# Reading an antibody interface on a flagellar protein, one swap at a time

The target is a flagellar protein from Paenibacillaceae, and the stretch shown may be only one domain of it. The binder is an antibody Fv, with a heavy chain (HC) and a light chain (LC). Every structure and every effect on binding described here comes from computer prediction, not from a laboratory test, so whether any of these designs really binds is unknown.

Target sequence: MNYPMCQLCGQSTSPIKNGACETCIEEYDTIRNYIEQHPSANMMEISYATKISIKRINQFVDKGKFILVQKEE

The modelled site is mostly helical, with some loop. It mixes greasy residues (L8, I25, I35, I67), acidic ones (E22, E26, D29, E36) and basic ones (K17, R32, K63, K71). A binder therefore meets oily patches and both signs of charge within a small area.

Starting binder, HC then LC: VH: DVQLVESGGGLVQPGGSRKLSCSASGFTISDYTMHWVRQAPEKGLEWVAYIYSFGSSTYYADTVKGRFTISRDDPKNTLFLQMTSLRSEDTAMYYCVRENFIDFAFVMEFWGQGTTLTVSS VL: DIVMTQATSSVPVTPGESVSISCRSSKSLLNNLGNTALYWFLQRPGQSPQLLIYRASDRLSGVPDRFSGSGSGTAFTLTISRLEAEDVGVYYCMQGLQSPKTFGAGTKLELK

Co-folded model of the target and the binder:
Amino acid sequence: MNYPMCQLCGQSTSPIKNGACETCIEEYDTIRNYIEQHPSANMMEISYATKISIKRINQFVDKGKFILVQKEE
Amino acid sequence: DVQLVESGGGLVQPGGSRKLSCSASGFTISDYTMHWVRQAPEKGLEWVAYIYSFGSSTYYADTVKGRFTISRDDPKNTLFLQMTSLRSEDTAMYYCVRENFIDFAFVMEFWGQGTTLTVSS
Amino acid sequence: DIVMTQATSSVPVTPGESVSISCRSSKSLLNNLGNTALYWFLQRPGQSPQLLIYRASDRLSGVPDRFSGSGSGTAFTLTISRLEAEDVGVYYCMQGLQSPKTFGAGTKLELK
């Protein structure tokens, strides 16, 4: 069965929930939730806290969709 | 089609308790981050709480922390706001809100019609 | 908490004119990738809030192109060209950068 394209990874190989495949949306939402609670977190801090690899986070960042806030000081 | 219907408002005395409900249809509630947002007559919109999709993490505005609890009953496809130690400042229209994921953004797109809570002696 | 300020509480309007509504944030809403967590809502009389604009300038599907969002950092503008009578109501800006989400106090458009 062909599924709609996942907005996050671009694959059409899995069922879509909330615009993305379950794995992608769960990871993305985990990262978003962490950033909203820790708005000054850098890539290394996000990766450590979420257990999501820097490579994977970069895939989401390369689409220009993360809102990261640089800490003042 | 997405529909959110709030209920459970009404008149409550200060110090009292009330549980608001939001019945969802057209989607599975546990797949989405859900919010409560309120609007008092002399105030604009105030975010109250949200419950994170995938899991049970919850977050509250400081004005309600410790008094309000957001929860959901997935079999009933229903969101709740349990309120205790109510104050006159909690008098408002309460909206149930579902996020949508659009173009890599989570947006507060779907709103119910609201239910009015009045806290008065 | 990020404070969202809409300095103008009410603007009398006439259908056909262009109107701008301002919003300021106490902290930059711009991330290091240039994305801005700024939202605009319209609440028409007797209705729930309706999302119009996300990411400061992106129109939600179904929102007429006479609604245009602009700005970055801490200063934002919603512009309504060729205003229609149905555009009256209260306009709220909101930040989604960090918890708690916060709204401006609203700017009411009302017919002269």
């Amino acid at each position: 069965m062909n599924y709609p394209m996942c907005q996050l990874c671009g694959q059409s190989t899995s069922p879509i929930k909330n615009g993305a495949c379950e794995t992608c949306i769960e990871e993305y939402d985990t990262i978003r939730n962490y950033i909203e609670q820790h708005p000054s977190a850098n890539m290394m801090e996000i990766s450590y806290a979420t257990k999501i690899s820097i490579k994977r986070i970069n895939q989401f960042v390369d689409k220009g969709k993360f809102i990261l806030v640089q800490k003042e000081e | 089609d997405v529909q959110l219907v709030e209920s459970g408002g009404g008149l409550v005395q200060p110090g009292g308790s009330r549980k608001l409900s939001c019945s969802a249809s057209g989607f599975t509630i546990s797949d989405y981050t859900m919010h409560w947002v309120r609007q008092a007559p002399e105030k604009g919109l105030e975010w109250v709480a949200y419950i994170y999709s995938f899991g049970s993490s919850t977050y509250y505005a400081d004005t309600v922390k410790g008094r309000f609890t957001i929860s959901r009953d997935d079999p009933k496809n229903t969101l709740f706001l349990q309120m205790t130690s109510l104050r006159s400042e909690d008098t408002a229209m309460y909206y149930c809100v579902r996020e949508n994921f659009i173009d890599f953004a989570f947006v507060m797109e779907f709103w119910g019609q609201g239910t009015t809570l009045t806290v008065s002696s | 908490d990020i404070v969202m300020t809409q300095a103008t509480s009410s603007v009398p309007v006439t259908p056909g004119e262009s109107v701008s509504i301002s919003c300021r944030s106490s902290k930059s809403l711009l991330n290091n990738l240039g994305n801005t967590a700024l939202y605009w809502f319209l609440q028409r009389p007797g209705q729930s809030p309706q999302l119009l604009i996300y990411r400061a300038s992106d129109r939600l599907s179904g929102v007429p192109d006479r609604f245009s969002g602009s700005g970055s950092g801490t200063a934002f503008t919603l512009t309504i060209s060729r205003l229609e009578a149905e555009d009256v109501g209260v306009y709220y800006c909101m930040q989604g950068l960090q918890s708690p989400k916060t709204f401006g106090a609203g700017t009411k458009l009302e017919l002269k």

Binder residues are numbered sequentially along each chain, not by an antibody scheme. Each step changes the running best. If the variant is predicted to bind more tightly, it becomes the new running best; otherwise its swaps are dropped.

## HC Y to S at position 52, HC E to D at position 109

These two swaps leave predicted affinity about where it was, so the starting design remains the running best. Y52, in CDR-H2, lies against target D29 and N33 and hydrogen-bonds to T30. The much smaller S52 keeps only a marginal contact with D29. E109, in CDR-H3, has no steady target contact, and neither does D109. Small new contacts from HC Y32 to K17 and HC F54 to E22 may offset what Y52 gave up.

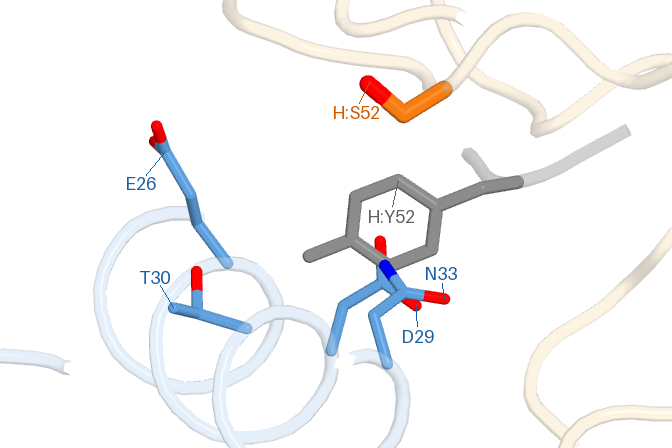
HC Y to S at position 52, with the old side chain in gray, the new one in orange and target residues E26, D29, T30 and N33 in blue. Dashes in these pictures mark polar contacts in a single prediction; the discussion ignores those that don't recur across predictions.

## HC D to E at position 31, Y to F at position 52, S to D at position 53, F to M at position 104

Predicted affinity falls sharply with this group, and none of it is kept. In the running best, D31 forms a salt bridge with K17, Y52 reaches D29, T30 and N33, S53 hydrogen-bonds to D29, and F104 lies against L8 and K63. The model finds no dependable placement for the variant, so its new contacts cannot be read. One likely contributor is D53, which would set a negative charge near the target's own D29, but the four swaps are not separated.

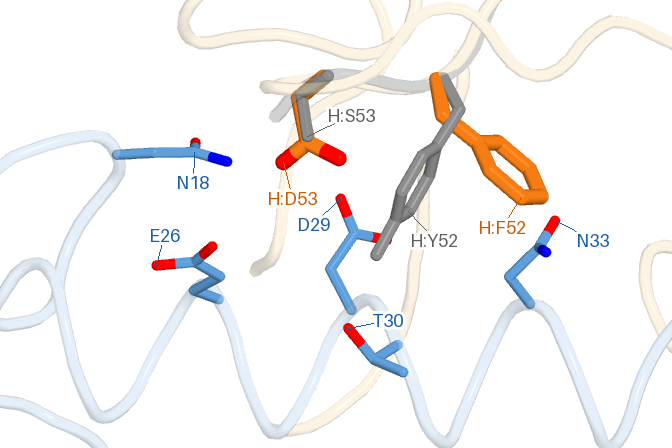
HC Y to F at position 52 and S to D at position 53, laid onto the earlier design's pose near target residues N18, E26, D29, T30 and N33.

## LC N to D at position 31, LC K to N at position 101

Together these swaps are predicted to weaken binding greatly, and the running best stands. N31, in CDR-L1, touches I67 and L68, and its side chain hydrogen-bonds to the backbone of F66. K101, in CDR-L3, pairs with E36 in a salt bridge, although R32, also positive, is close by. The variant's pose is unreliable. Asparagine has no charge to offer E36, which may explain part of the drop, but this step alone cannot divide the blame.

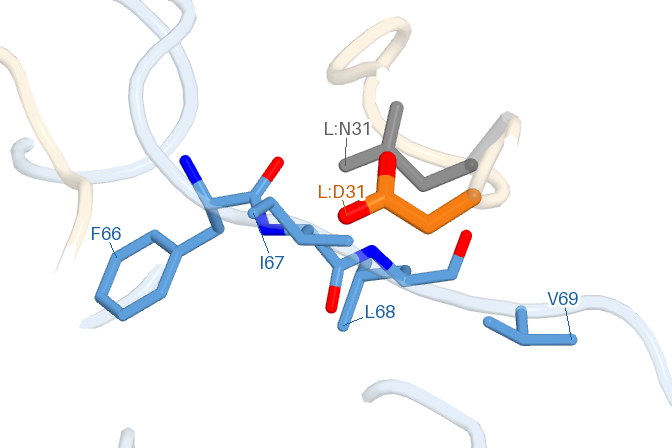
LC N to D at position 31, laid onto the earlier design's pose near target residues F66, I67, L68 and V69.

## HC F to S at position 101, HC I to R at position 102, HC D to N at position 103, LC S to L at position 99

The four-part variant is predicted to bind more weakly, so it is set aside. F101, in CDR-H3, sits among L8, I25 and Y28, and its backbone hydrogen-bonds to N18. I102 makes little contact, D103 forms a salt bridge with K65, and LC S99 hydrogen-bonds to E36 and Q37. No trustworthy pose emerges for the replacements. Exchanging a large aromatic for a small polar serine at 101 probably costs greasy contact, though the other swaps may matter too.

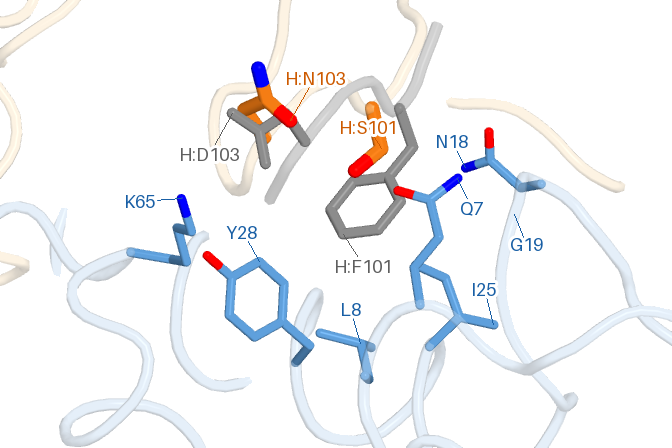
HC F to S at position 101 and D to N at position 103, laid onto the earlier design's pose near target residues Q7, L8, N18, G19, I25, Y28 and K65.

## HC Y to M at position 59, HC F to N at position 101

Predicted affinity decreases here as well, and the running best does not change. Y59, in CDR-H2, lies against N33 and Q37 and hydrogen-bonds to N33. F101 holds the same greasy spot described in the previous step. The model again fails to place the variant with any certainty. Polar asparagine is a poor stand-in for phenylalanine beside L8 and I25, but the loss of Y59 could contribute as much.

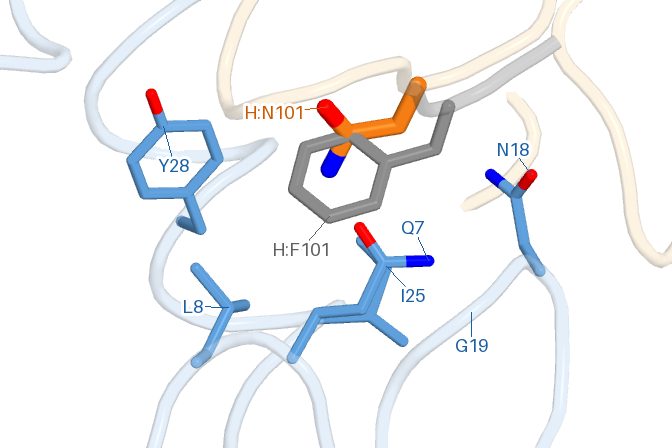
HC F to N at position 101, laid onto the earlier design's pose near target residues Q7, L8, N18, G19, I25 and Y28.

## HC Y to R at position 50

This single swap is predicted to weaken binding, and Y50 stays. The tyrosine, in CDR-H2, hydrogen-bonds to N33 and E36. R50 has no reliable modelled position, so its contacts are unknown. Because the swap stands alone, the drop belongs to it; a plausible cause is the added positive charge in a neighborhood that already holds the target's R32.

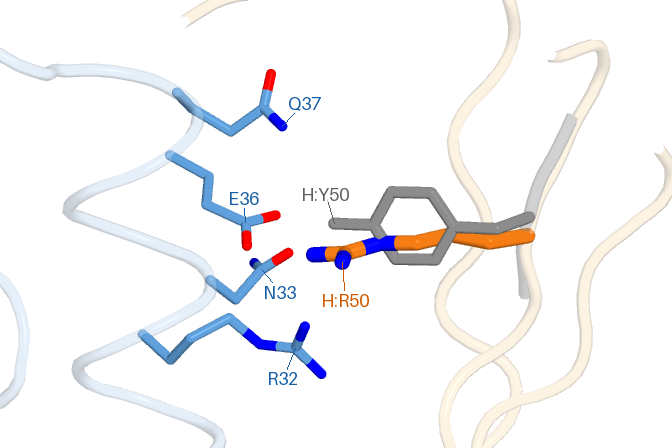
HC Y to R at position 50, laid onto the earlier design's pose near target residues R32, N33, E36 and Q37.

## LC N to D at position 31

On its own, this swap makes essentially no difference to predicted affinity, and N31 is retained. D31 gives up the contacts with F66 and L68 and only grazes I67, while the separate salt bridge between HC D31 and K17 also disappears. The contacts do not explain why so little changes. The result does inform the earlier pair: the steep drop there must come from K to N at LC position 101, or from the two swaps acting together.

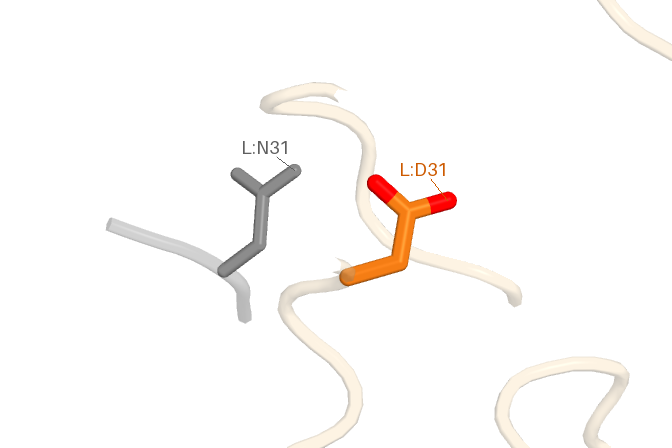
LC N to D at position 31, with the old binder laid onto the new pose and no target residue close enough to be drawn.

## HC T to S at position 33, HC S to K at position 53

Predicted affinity increases, and both swaps enter the running best. Position 33, in CDR-H1, makes only slight contact before and after. At position 53, in CDR-H2, a hydrogen bond to D29 becomes a salt bridge. The whole pose shifts, which loses the HC D31 salt bridge with K17 but adds a hydrogen bond from Y50 to R32. A positive side chain facing the acidic D29 is a sensible reason for the gain, though the two swaps are tested only as a pair.

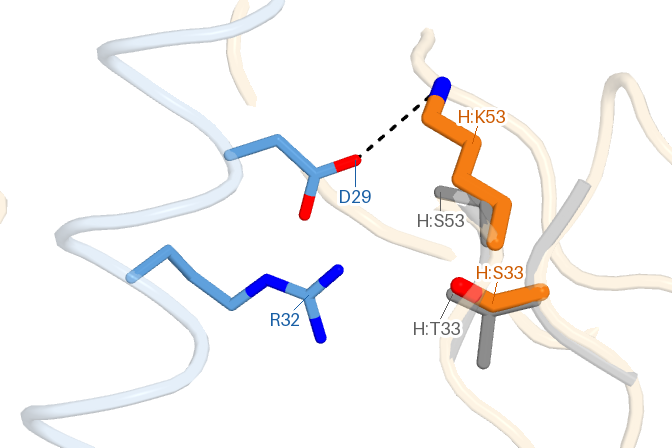
HC S to K at position 53 and T to S at position 33, with the old binder laid onto the new pose near target residues D29 and R32.

## HC Y to L at position 59, HC F to K at position 101, HC F to Y at position 106, LC S to T at position 99

This group is predicted to bind far more weakly, so the running best is untouched. Before the swaps, Y59 contacts N33 and Q37, F101 lies against I25 and Y28, F106 does the same with Y28, D29 and R32, and LC S99 bonds with E36 and Q37. The variant's pose is not dependable. Lysine's charge is badly suited to the greasy surroundings of position 101, which may account for some of the loss, but not provably for all of it.

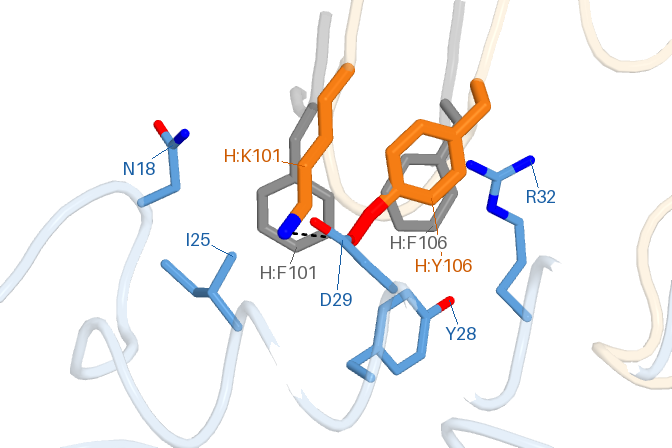
HC F to Y at position 106 and F to K at position 101, near target residues N18, I25, Y28, D29 and R32.

## LC N to Y at position 32, LC L to M at position 33

The pair comes out level with the running best, which is kept. N32, in CDR-L1, touches I35; Y32 extends that contact to R32 and F66. Next to it, L33 lies against Y28, R32 and F66, whereas M33 reaches Y28 and K65. The added contact at one position may be balanced by the contact lost at the other.

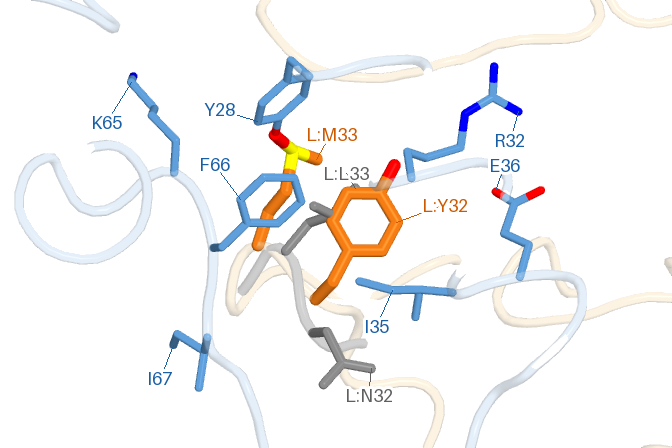
LC N to Y at position 32 and L to M at position 33, near target residues Y28, R32, I35, E36, K65, F66 and I67.

## HC S to R at position 33, HC Y to N at position 50, HC Y to R at position 52, LC N to Y at position 31

Despite extensive rewiring, predicted affinity hardly moves, and all four swaps are dropped. R33 gains a salt bridge with D29, and R52 pairs with both E26 and D29. N50, however, loses the tyrosine's hydrogen bonds to R32 and N33, and LC Y31 only brushes I67. The pose shifts, and K53 trades D29 for E26. The new charge pairs perhaps just repay the contacts given up.

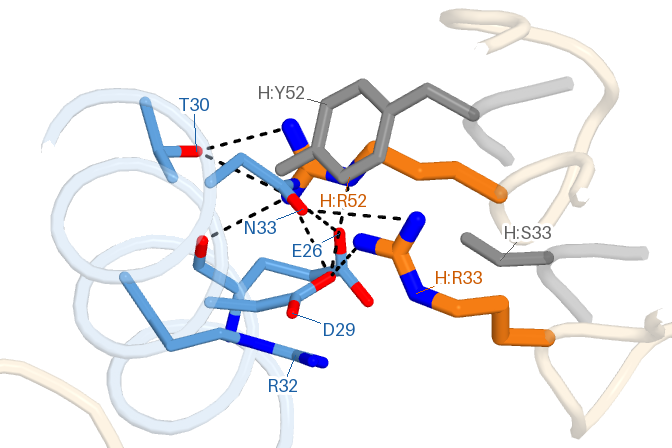
HC Y to R at position 52 and S to R at position 33, near target residues E26, D29, T30, R32 and N33.

## LC N to I at position 32

Predicted affinity increases with this lone swap, and I32 joins the running best. N32 touches I35; I32 keeps that contact and adds M43. Elsewhere, HC D103 picks up a salt bridge with K71. The likely reason is simple: a greasy side chain suits greasy neighbors better than a polar one does.

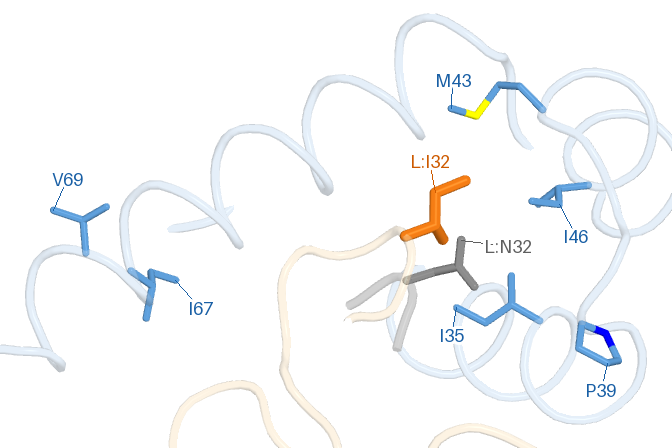
LC N to I at position 32, near target residues I35, P39, M43, I46, I67 and V69.

## HC S to L at position 57

Here the prediction is a near tie, and S57 stays for now. This CDR-H2 serine has no steady target contact, and L57 manages only a light touch on N33. Around it, Y50 swaps a hydrogen bond to R32 for contact with N33, and Y52 exchanges bonds to D29 for one to T30. With so little contact of its own, the new side chain has little to contribute.

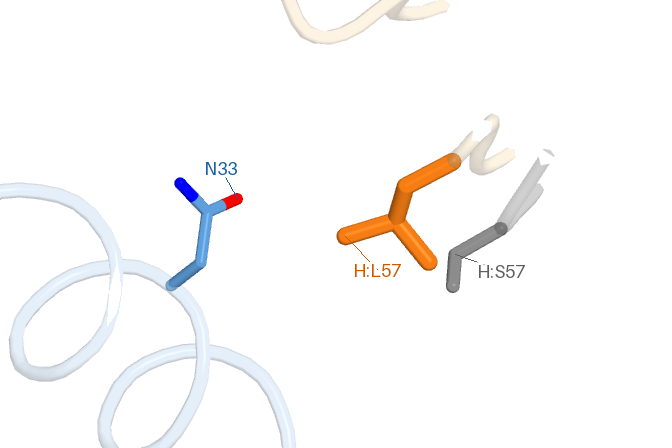
HC S to L at position 57, near target residue N33.

## HC F to T at position 101, LC R to Y at position 55, LC L to M at position 97, LC Q to N at position 98

A steep fall in predicted affinity follows, and the running best remains. T101 merely grazes N18, losing F101's contacts with I25 and Y28. LC R55 lies against L68, but Y55 has no steady contact. Position 97 stays marginal, and N98 still rests on P39 as Q98 did. The lost aromatic bulk at 101 is the most visible change and a reasonable suspect, though the step does not isolate it.

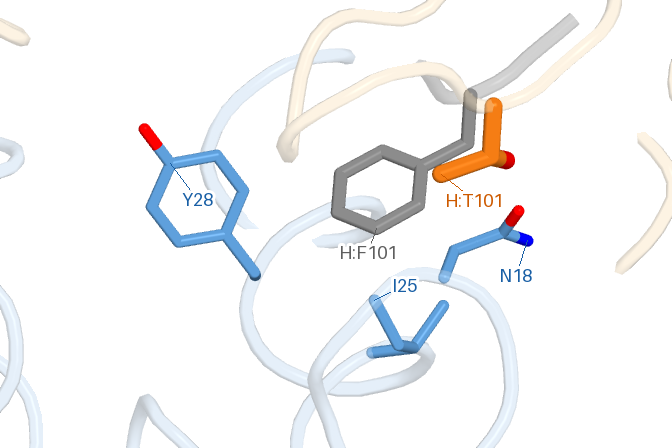
HC F to T at position 101, near target residues N18, I25 and Y28.

## HC F to K at position 54, HC S to L at position 57, HC N to R at position 100, LC L to F at position 97

This set is predicted to bind more tightly, and all four swaps are carried forward. F54, in CDR-H2, lies against E26 and D29; K54 forms salt bridges with E22 and E26. R100 gains a hydrogen bond to N18, and LC F97 now rests on P39. L57 makes the same faint contact with N33 as when tried alone, where it changes almost nothing. Placing a positive charge before two acids is a likely source of the gain, but R100 and F97 could share in it.

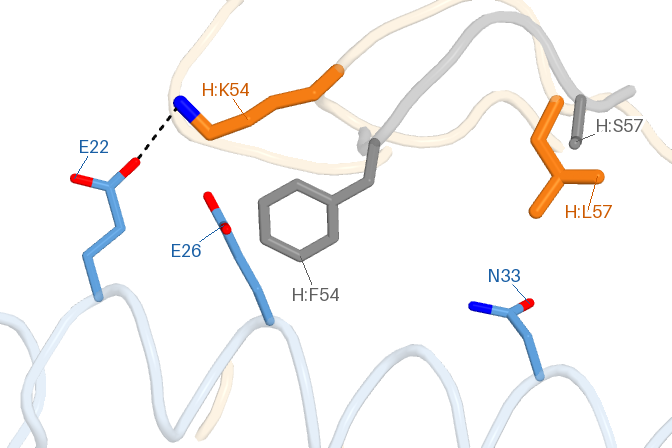
HC F to K at position 54 and S to L at position 57, with the old binder laid onto the new pose near target residues E22, E26 and N33.

## HC L to R at position 57, LC K to D at position 101

The two swaps are predicted to weaken binding severely, and neither is kept. L57 touches N33 only lightly, while LC K101 holds its salt bridge with E36. The model cannot settle the variant's position. Aspartate at 101 would face E36 with a matching negative charge, a probable cause of trouble, although R57 is not tested separately.

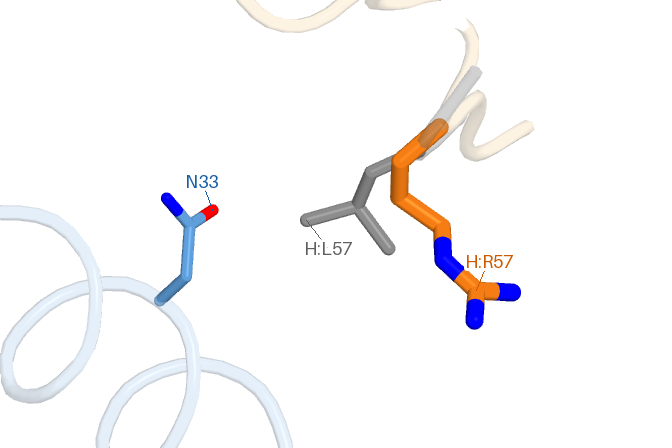
HC L to R at position 57, laid onto the earlier design's pose near target residue N33.

## LC I to Y at position 32, L to Y at position 33, D to W at position 58, F to H at position 97

Predicted affinity drops, so the running best keeps its light chain. I32 lies among I35, N42, M43 and I46, but Y32 retains only I46. Y33 holds on to L33's contacts with Y28, I31 and I35 and adds V61. In CDR-L2, W58 replaces a salt bridge to K71 with contact to L68, and H97 has a weaker hold on P39 than F97. Losing the charge pair with K71 may hurt, but the four effects cannot be separated.

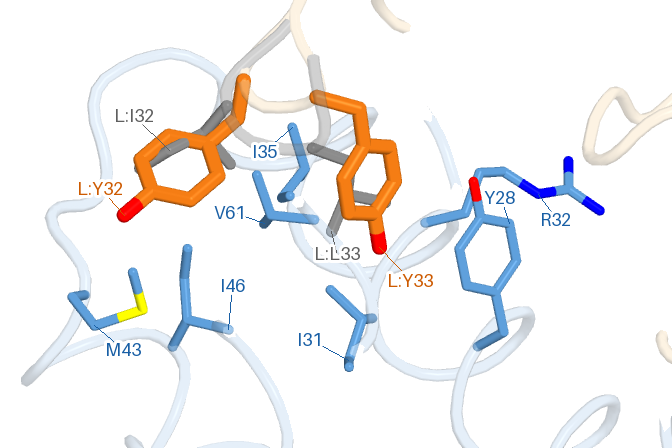
LC L to Y at position 33 and I to Y at position 32, near target residues Y28, I31, R32, I35, M43, I46 and V61.

## HC F to D at position 101

This single swap is predicted to weaken binding drastically, and F101 is retained. The phenylalanine touches L8, I25 and Y28; D101 loses all three and gains a hydrogen bond to N18. The HC D31 salt bridge with K17 vanishes too, even as K53 regains one with D29. A charged side chain is a poor replacement for an aromatic one among greasy neighbors, and here no other swap can be responsible.

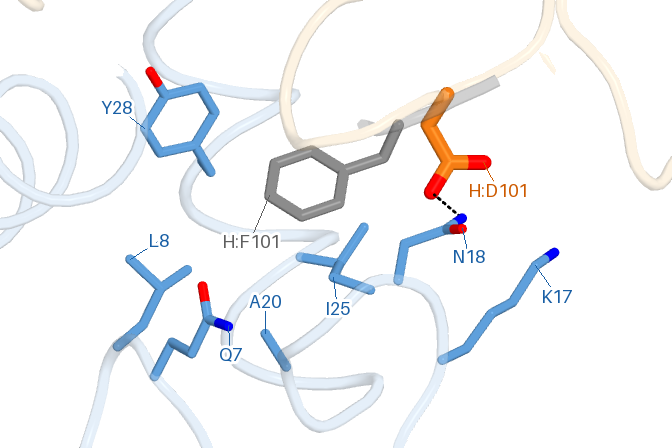
HC F to D at position 101, near target residues Q7, L8, K17, N18, A20, I25 and Y28.

## The overall best design

The best design is the running best that F to D at position 101 failed to improve. Relative to the start, it carries T33S, S53K, F54K, S57L and N100R in HC, and N32I and L97F in LC. It is predicted to bind far more tightly than the starting design, and its modelled interface is confident.

Final binder, HC then LC: VH: DVQLVESGGGLVQPGGSRKLSCSASGFTISDYSMHWVRQAPEKGLEWVAYIYKKGSLTYYADTVKGRFTISRDDPKNTLFLQMTSLRSEDTAMYYCVRERFIDFAFVMEFWGQGTTLTVSS VL: DIVMTQATSSVPVTPGESVSISCRSSKSLLNILGNTALYWFLQRPGQSPQLLIYRASDRLSGVPDRFSGSGSGTAFTLTISRLEAEDVGVYYCMQGFQSPKTFGAGTKLELK

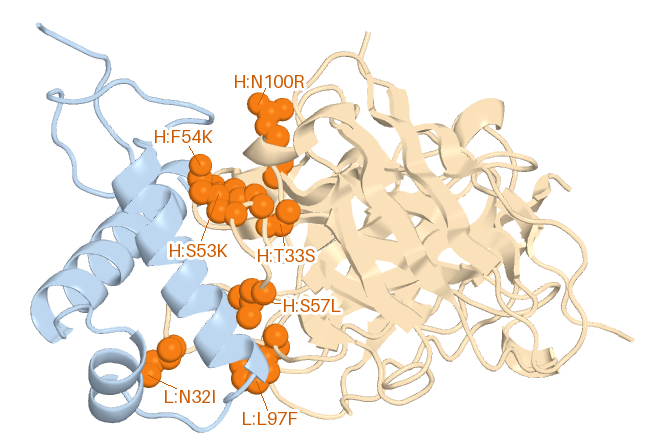
The whole final complex, with the target in pale blue, the binder in pale orange and the side chains that differ from the start as orange spheres.

## What this target wants from a binder

The predictions favor an aromatic anchor at HC position 101, against L8, I25 and Y28. Serine, asparagine, lysine, threonine and aspartate all accompany losses there, and aspartate does so alone. F104 and F106 extend this greasy contact in the final model, but their own swaps are tested only in groups.

Beside that anchor, the acidic patch of E22, E26 and D29 appears to favor positive charge from CDR-H2. K54 pairs with E22 and E26 in the final model. K53 arrives with a gain, yet its salt bridge with D29 is absent from the final contacts, so its role is less certain. Aspartate at 53 appears only in a group that fares badly. At HC position 50, tyrosine is favored over arginine, while position 52 tolerates serine or arginine in mixed sets with little net change.

On the light chain, position 32 favors greasy isoleucine against I35 and M43; tyrosine brings no gain there in either group that includes it. K101 is best left positive opposite E36, since both variants that remove its charge fall sharply, though each has a partner swap. Phenylalanine at 97, against P39, and D58, paired with K71, look worth keeping, with the same caution.

What to avoid, then, is polar or charged replacement of the HC 101 anchor, negative charge facing the target's acids, and reading too much into any swap that has only been tried in company.